The binder covers a mostly helical surface of a bacterial DsrE family protein, where nonpolar side chains lie among charged and polar ones. It is a nanobody, and it reaches this surface with its three variable loops, CDR1, CDR2 and CDR3.

Target sequence: MQKILIVAHASPYGTEKLFNSLRIALALKDQTEQDVDLKIFLMSDAVFGALKQQTTPDLSYNLQQMFEILSAQQVPILLCKTCAQARGVNTDMLLEGAEIGTLQDLTRWTLDADKVMHI

Starting nanobody: EVQLVESGGGLVQPGGSLRLSCAASRFNISLQELYWVRQAPGKGLEWVSEINWNGSDTKYPDSVKGRFTISRDNAKNTLYLQMNSLRPEDTAVYYCAAVRLYEPGATWENPSYRGQGTLVTVSS

A model of the two together, with the target as the first chain:
């Protein structure tokens, strides 16, 4: 079993980086070659990706749907507390399964992971 | 090897019913949008049903709406199509198809996964 931590930093829109973070996460959960213990930590503008009630018009993907699927796959999703506070994001605004965490949570997850990806 | 295997096809009289199954192995359908498509003899592919990843949204073309019901059981990794009030024009090979939600550009016409099909013949 591989312990993988994805730390996403990029804005949900205007770049493809957050989409790619979630695409990699879903591909890791979809493959059957090896069990993966996946965790996702959102920093900076990536915290906006975990807001509820998002819709992307006429696209083949939906960031909210991708987060919902990952949560249904039991992938823990934490948002940086300082980053969320700076952006006016609180717990009531988040998708089910996403929670606000701390830098201490991030460091604990980093020390525990076999692989860490910053995107 | 990834496989989708359809079953439940056969010969049925007009007005009859059939229930098709599609069993997935070596991948997780809970990450997929799922489809039933059919191909009548000498014709192209026709989309006949769609269901989203958790089963909360289903869609049908007018030609089958009210007669066909798509469903999924993610715990059993299986897709179903209940076909009622069958007509001779429903005669076709029926395929299940899966589209990975994280794969831009995959469609029911060019899916991530497709089975080998099961024949449904509606005839007296």
């Amino acid at each position: 079993m591989q312990k993988i931590l994805i730390v996403a930093h990029a804005s949900p829109y205007g770049t493809e980086k957050l989409f790619n973070s979630l695409r990699i996460a879903l591909a890791l959960k979809d493959q059957t070659e090896q069990d993966v213990d996946l965790k996702i930590f959102l920093m900076s503008d990536a915290v906006f990706g975990a807001l509820k009630q998002q819709t992307t018009p006429d696209l083949s993907y939906n960031l909210q749907q991708m987060f919902e699927i990952l949560s249904a796959q039991q992938v823990p999703i934490l948002l940086c507390k300082t980053c969320a506070q700076a952006r006016g994001v609180n717990t009531d605004m988040l998708l089910e399964g996403a929670e606000i965490g701390t830098l201490q949570d991030l460091t604990r997850w980093t020390l525990d992971a076999d692989k860490v990806m910053h995107i | 090897e990834v496989q989708l295997v359809e079953s439940g096809g056969g010969l049925v009289q007009p007005g009859g019913s059939l229930r098709l199954s599609c069993a997935a192995s070596r991948f997780n359908i809970s990450l997929q949008e799922l489809y039933w498509v059919r191909q009548a003899p000498g014709k192209g592919l026709e989309w006949v049903s769609e269901i989203n990843w958790n089963g909360s949204d289903t869609k049908y073309p007018d030609s089958v709406k009210g007669r066909f019901t798509i469903s999924r059981d993610n715990a059993k990794n299986t897709l179903y199509l209940q076909m009622n009030s069958l007509r001779p024009e429903d005669t076709a090979v029926y395929y299940c198809a899966a589209v990975r939600l994280y794969e831009p550009g995959a469609t029911w016409e060019n899916p991530s996964y497709r089975g080998q099909g099961t024949l449904v013949t509606v005839s007296s």

Residues are numbered sequentially along each chain, without an antibody numbering scheme. At the start, CDR1 meets the target's K29, D30 and Q73, CDR2 lies against the helical stretch from Q65 to A72, and CDR3 reaches from F19 to D30 and across to I69. Each mutant is compared with the working design, the best one up to that point. All structures and outcomes here are computed, and none has been confirmed by experiment.

## Mutant 1: R26S

With R26S in CDR1, predicted binding is essentially unchanged. The arginine only grazes the target's T32, and serine does the same, so the long charged side chain seems to add little. The binder's L31 loses its contact with the target's K29 at no evident cost. The starting sequence remains the working design.

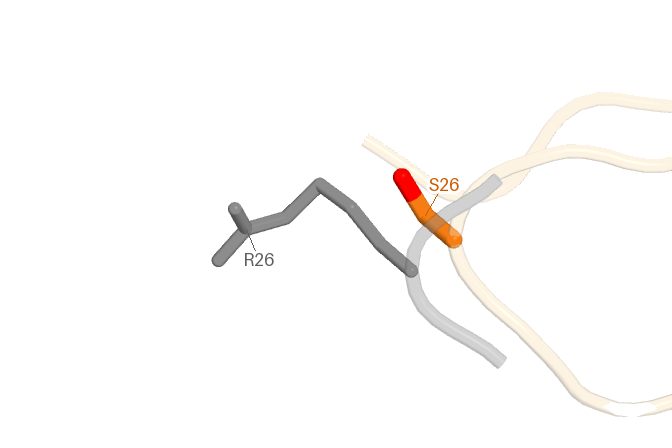
Close-up of R26S, with the old side chain gray and the new one orange; target residues are blue in close-ups, but none is near enough to be drawn here. Dashes in these pictures mark polar contacts in a single prediction; the description keeps to bonds found in a majority of the models.

## Mutant 2: Y102A

Y102A, in CDR3, reduces predicted binding. The tyrosine rests against the target's R23, L26, A27 and D30 and also forms a hydrogen bond to D30. Alanine has neither the ring nor the hydroxyl, which probably explains the loss, although the mutant cannot be placed reliably on the target. Y102 stays.

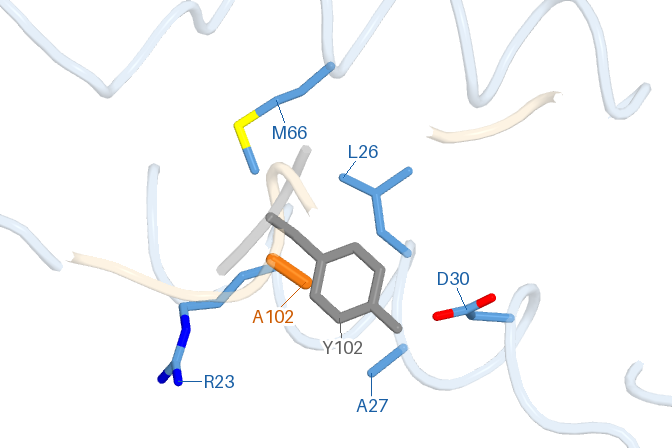
Y102A beside target residues R23, L26, A27, D30 and M66.

## Mutant 3: S30T

The CDR1 substitution S30T leaves predicted binding about the same. Serine forms a hydrogen bond to the target's Q73, while threonine, with its extra methyl group, only brushes that residue. This particular bond therefore looks dispensable. The working design keeps its serine.

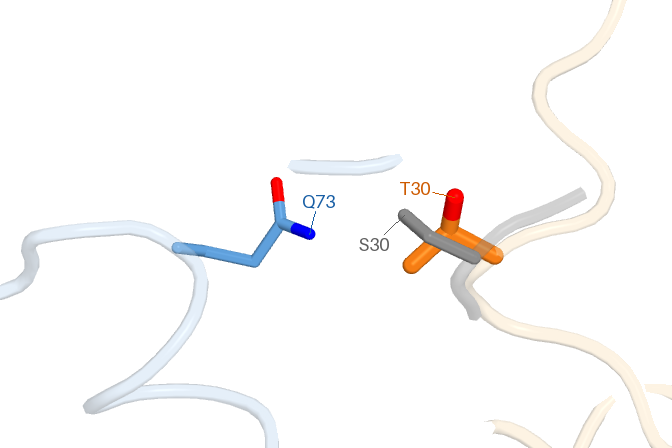
S30T next to the target's Q73.

## Mutant 4: S30R

At the same position, S30R reduces predicted binding and is set aside. It replaces the serine that bonds to the target's Q73, and no dependable model of the complex emerges. Since threonine gives up that bond without penalty, arginine's bulk or positive charge is the likelier problem.

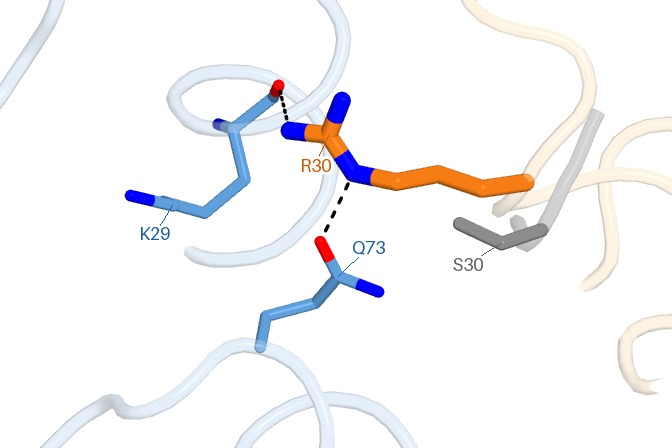
S30R with target residues K29 and Q73.

## Mutant 5: Y102L

When CDR3 takes Y102L, predicted binding is reduced. Leucine offers more nonpolar surface than alanine, but it is branched where tyrosine is flat, and its side chain cannot hydrogen-bond to the target's D30. The mutant's placement is uncertain, but the result suggests that being hydrophobic is not enough here. Tyrosine is retained.

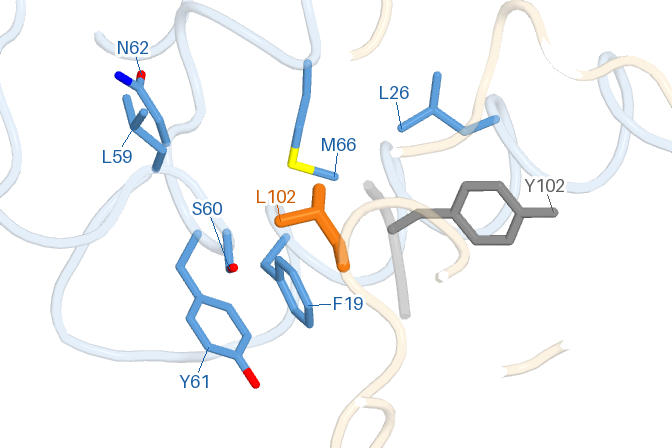
Y102L among target residues including F19, L26, Y61 and M66.

## Mutant 6: L101V

L101V, next door in CDR3, improves predicted binding. Both leucine and valine sit against the target's I69, so the shorter side chain preserves the nonpolar contact. Elsewhere, the binder's N28 gains a backbone hydrogen bond to the target's D30. Valine may let the loops settle a little differently, though its own contact does not explain the gain. L101V joins the working design.

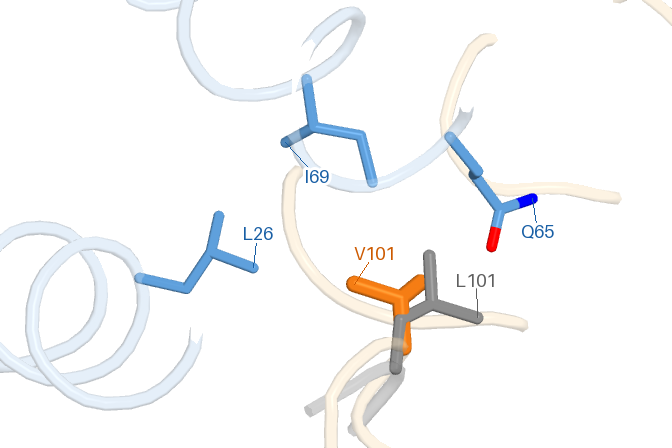
L101V with target residues L26, Q65 and I69.

## Mutant 7: Y102A alongside V101

Y102A, now made in the design carrying V101, sharply reduces predicted binding. It again removes the ring that covers the target's R23, L26 and A27 and the hydrogen bond to D30, and again the binding geometry is unresolved. The neighboring valine apparently cannot compensate, so Y102 remains.

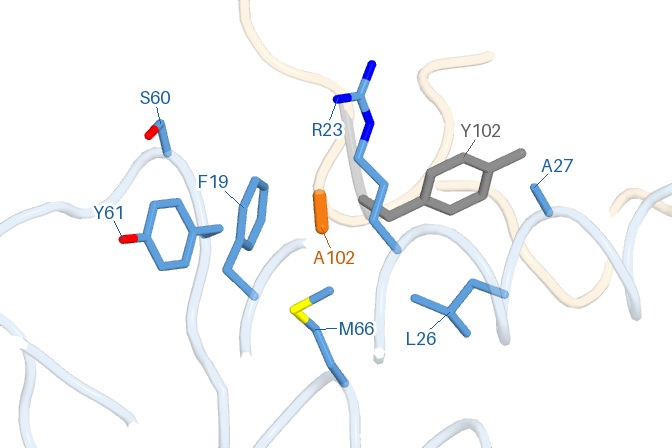
Y102A among target residues including F19, R23, L26 and A27.

## Mutant 8: L31F

With L31F in CDR1, predicted binding is greatly improved. In the working design, leucine touches the target's L26, K29, D30 and Q73. Phenylalanine keeps all of these and also reaches I69.

Hydrogen bonds disappear at the same time: those from the binder's N28 and Q32 to the target's D30, and from the binder's S30 to the target's Q73. A ring that spans the nonpolar L26 and I69 is plausibly worth more than these bonds, whose polar groups can pair with water instead. L31F is carried forward with L101V.

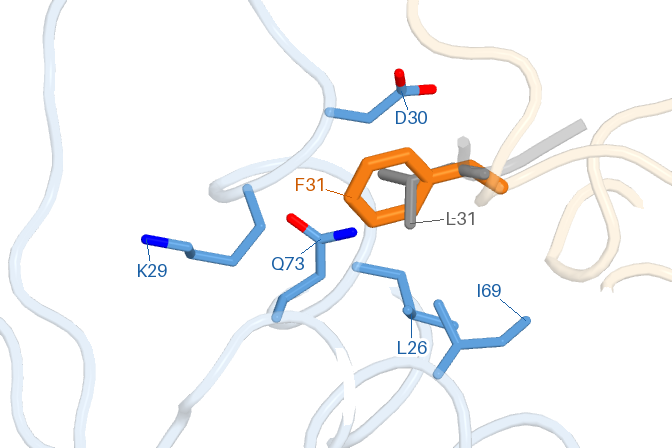
L31F amid target residues L26, K29, D30, I69 and Q73.

## Mutant 9: F31N

F31N reduces predicted binding by a wide margin. The small, polar asparagine makes a hydrogen bond to the target's Q73 but gives up the ring's packing against L26, K29, D30 and I69. This supports the idea that nonpolar coverage matters more here than a hydrogen bond. F31 is kept.

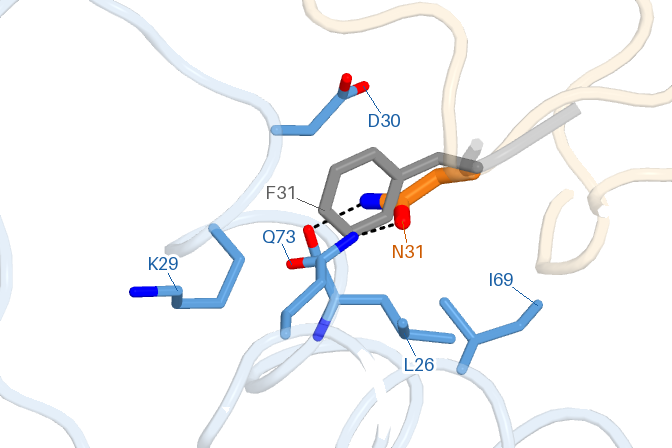
F31N with the target's L26, K29, D30, I69 and Q73.

## Mutant 10: W53L

In CDR2, W53L strongly reduces predicted binding. Tryptophan lays its broad ring system across the target's Q65, E68, I69 and A72, along one face of a helix. Leucine probably cannot reproduce that fit, though the mutant's position is too uncertain to show what it touches. The working design retains W53.

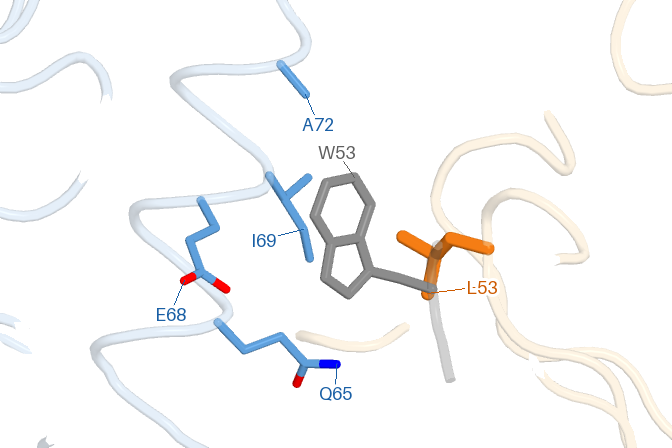
W53L against target residues Q65, E68, I69 and A72.

## Mutant 11: N28S

After N28S in CDR1, predicted binding is reduced. Asparagine lightly touches the target's D30 and Q73, whereas the shorter serine skims only D30. Losing reach toward Q73 may matter, but such faint contacts do not fully explain the result. N28 stays.

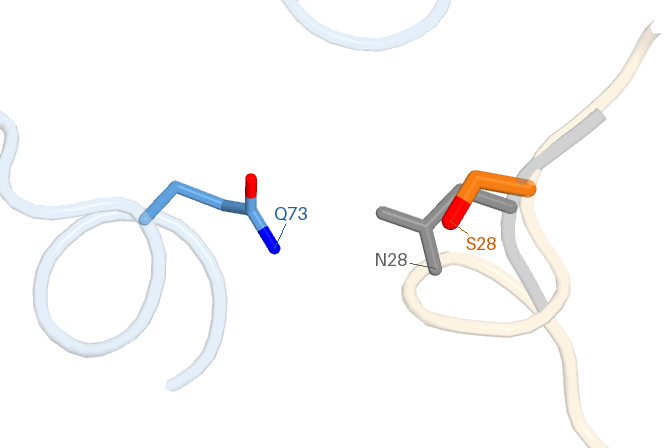
N28S near the target's Q73.

## Mutant 12: V101Y

V101Y brings a large reduction in predicted binding. In the working design, this CDR3 valine nestles against the target's Q65 and I69; with tyrosine, no trustworthy arrangement is found. Valine has now outperformed both leucine and tyrosine, which suggests that room is limited here. V101 is retained.

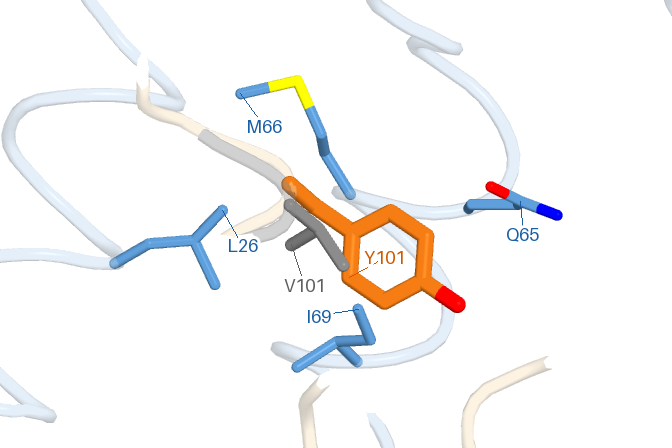
V101Y with target residues L26, Q65, M66 and I69.

## Mutant 13: Q32Y

The CDR1 substitution Q32Y improves predicted binding. At this stage the glutamine makes only glancing contact with the target's D30, while tyrosine both presses against it and forms a hydrogen bond to it. A rigid ring tipped with a hydrogen bond donor seems to suit this aspartate, much as it does at the binder's Y102. Q32Y enters the working design beside L31F and L101V.

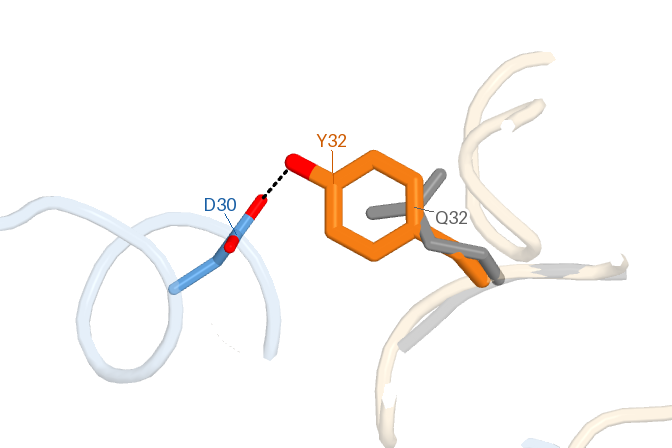
Q32Y beside the target's D30.

## Mutant 14: E103Y

With E103Y in CDR3, predicted binding is greatly reduced. Glutamate forms a salt bridge with the target's R23, and tyrosine trades that charge pairing for packing against F19 and R23.

Other contacts shift too. The binder's Y102 picks up the target's M66 but loses A27, and the binder's P104 gains the target's L59 and S60. The binder's Y32 and V101 lose their packing against the target's D30 and I69, respectively. The new contacts apparently cannot make up for the lost salt bridge and the disturbed fit, and E103 stays.

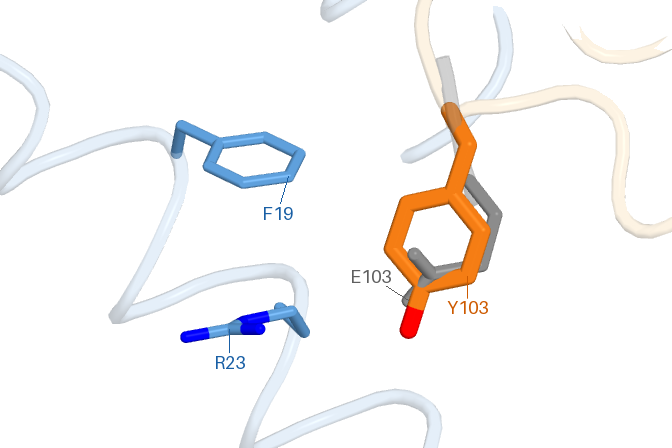
E103Y with target residues F19 and R23, the old binder laid onto the new pose.

## Mutant 15: W53G

W53G, in CDR2, reduces predicted binding. Glycine has no side chain, so the packing along the target's Q65, E68, I69 and A72 gives way to a backbone hydrogen bond to Q65. The binder's E33 also bonds to the target's Q65, and the binder's P104 gains contact with the target's R23. These additions may cushion the loss, which is milder than with leucine, although the two substitutions start from different working designs. W53 is kept.

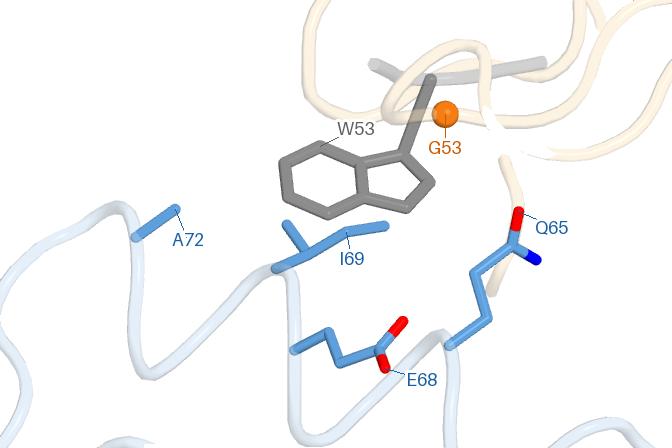
W53G with the target's Q65, E68, I69 and A72.

## What this target wants from a binder

The best design overall is L31F/Q32Y/L101V, whose predicted binding is greatly improved over the start. Its interface is modelled with moderate confidence.

Final nanobody: EVQLVESGGGLVQPGGSLRLSCAASRFNISFYELYWVRQAPGKGLEWVSEINWNGSDTKYPDSVKGRFTISRDNAKNTLYLQMNSLRPEDTAVYYCAAVRVYEPGATWENPSYRGQGTLVTVSS

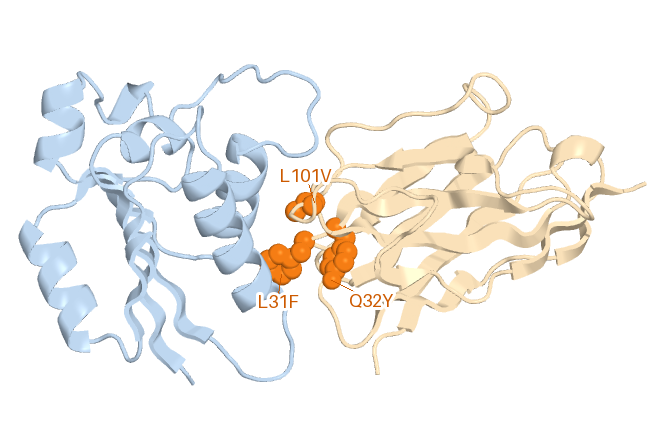
The whole final complex, with the target pale blue, the binder pale orange and the side chains that differ from the start shown as orange spheres.

The predictions favor aromatic side chains over the target's helices. The binder's F31 spans the target's L26 and I69, its W53 covers the helix face from Q65 to A72, and its Y102 lies along R23, L26, A27 and D30. Smaller, non-aromatic residues fare worse at all three positions. At binder position 101, which also meets I69, compact valine is preferred to leucine or tyrosine.

Around this core, the predictions favor matching the target's charged residues. Its D30 takes hydrogen bonds from the binder's Y32 and Y102 and a salt bridge from R100, while its R23 pairs with the binder's E103. In the final model, the binder's N28 also bonds to the target's Q73, and the binder's P104 rests on the target's F19. No mutant tests R100 or P104, so their importance is unknown.

On the binder, the predictions argue against removing the core rings, putting tyrosine at 101 or 103, shortening N28 to serine, or placing arginine at 30. Serine at 26 and threonine at 30 are tolerated in the starting design but bring no predicted gain.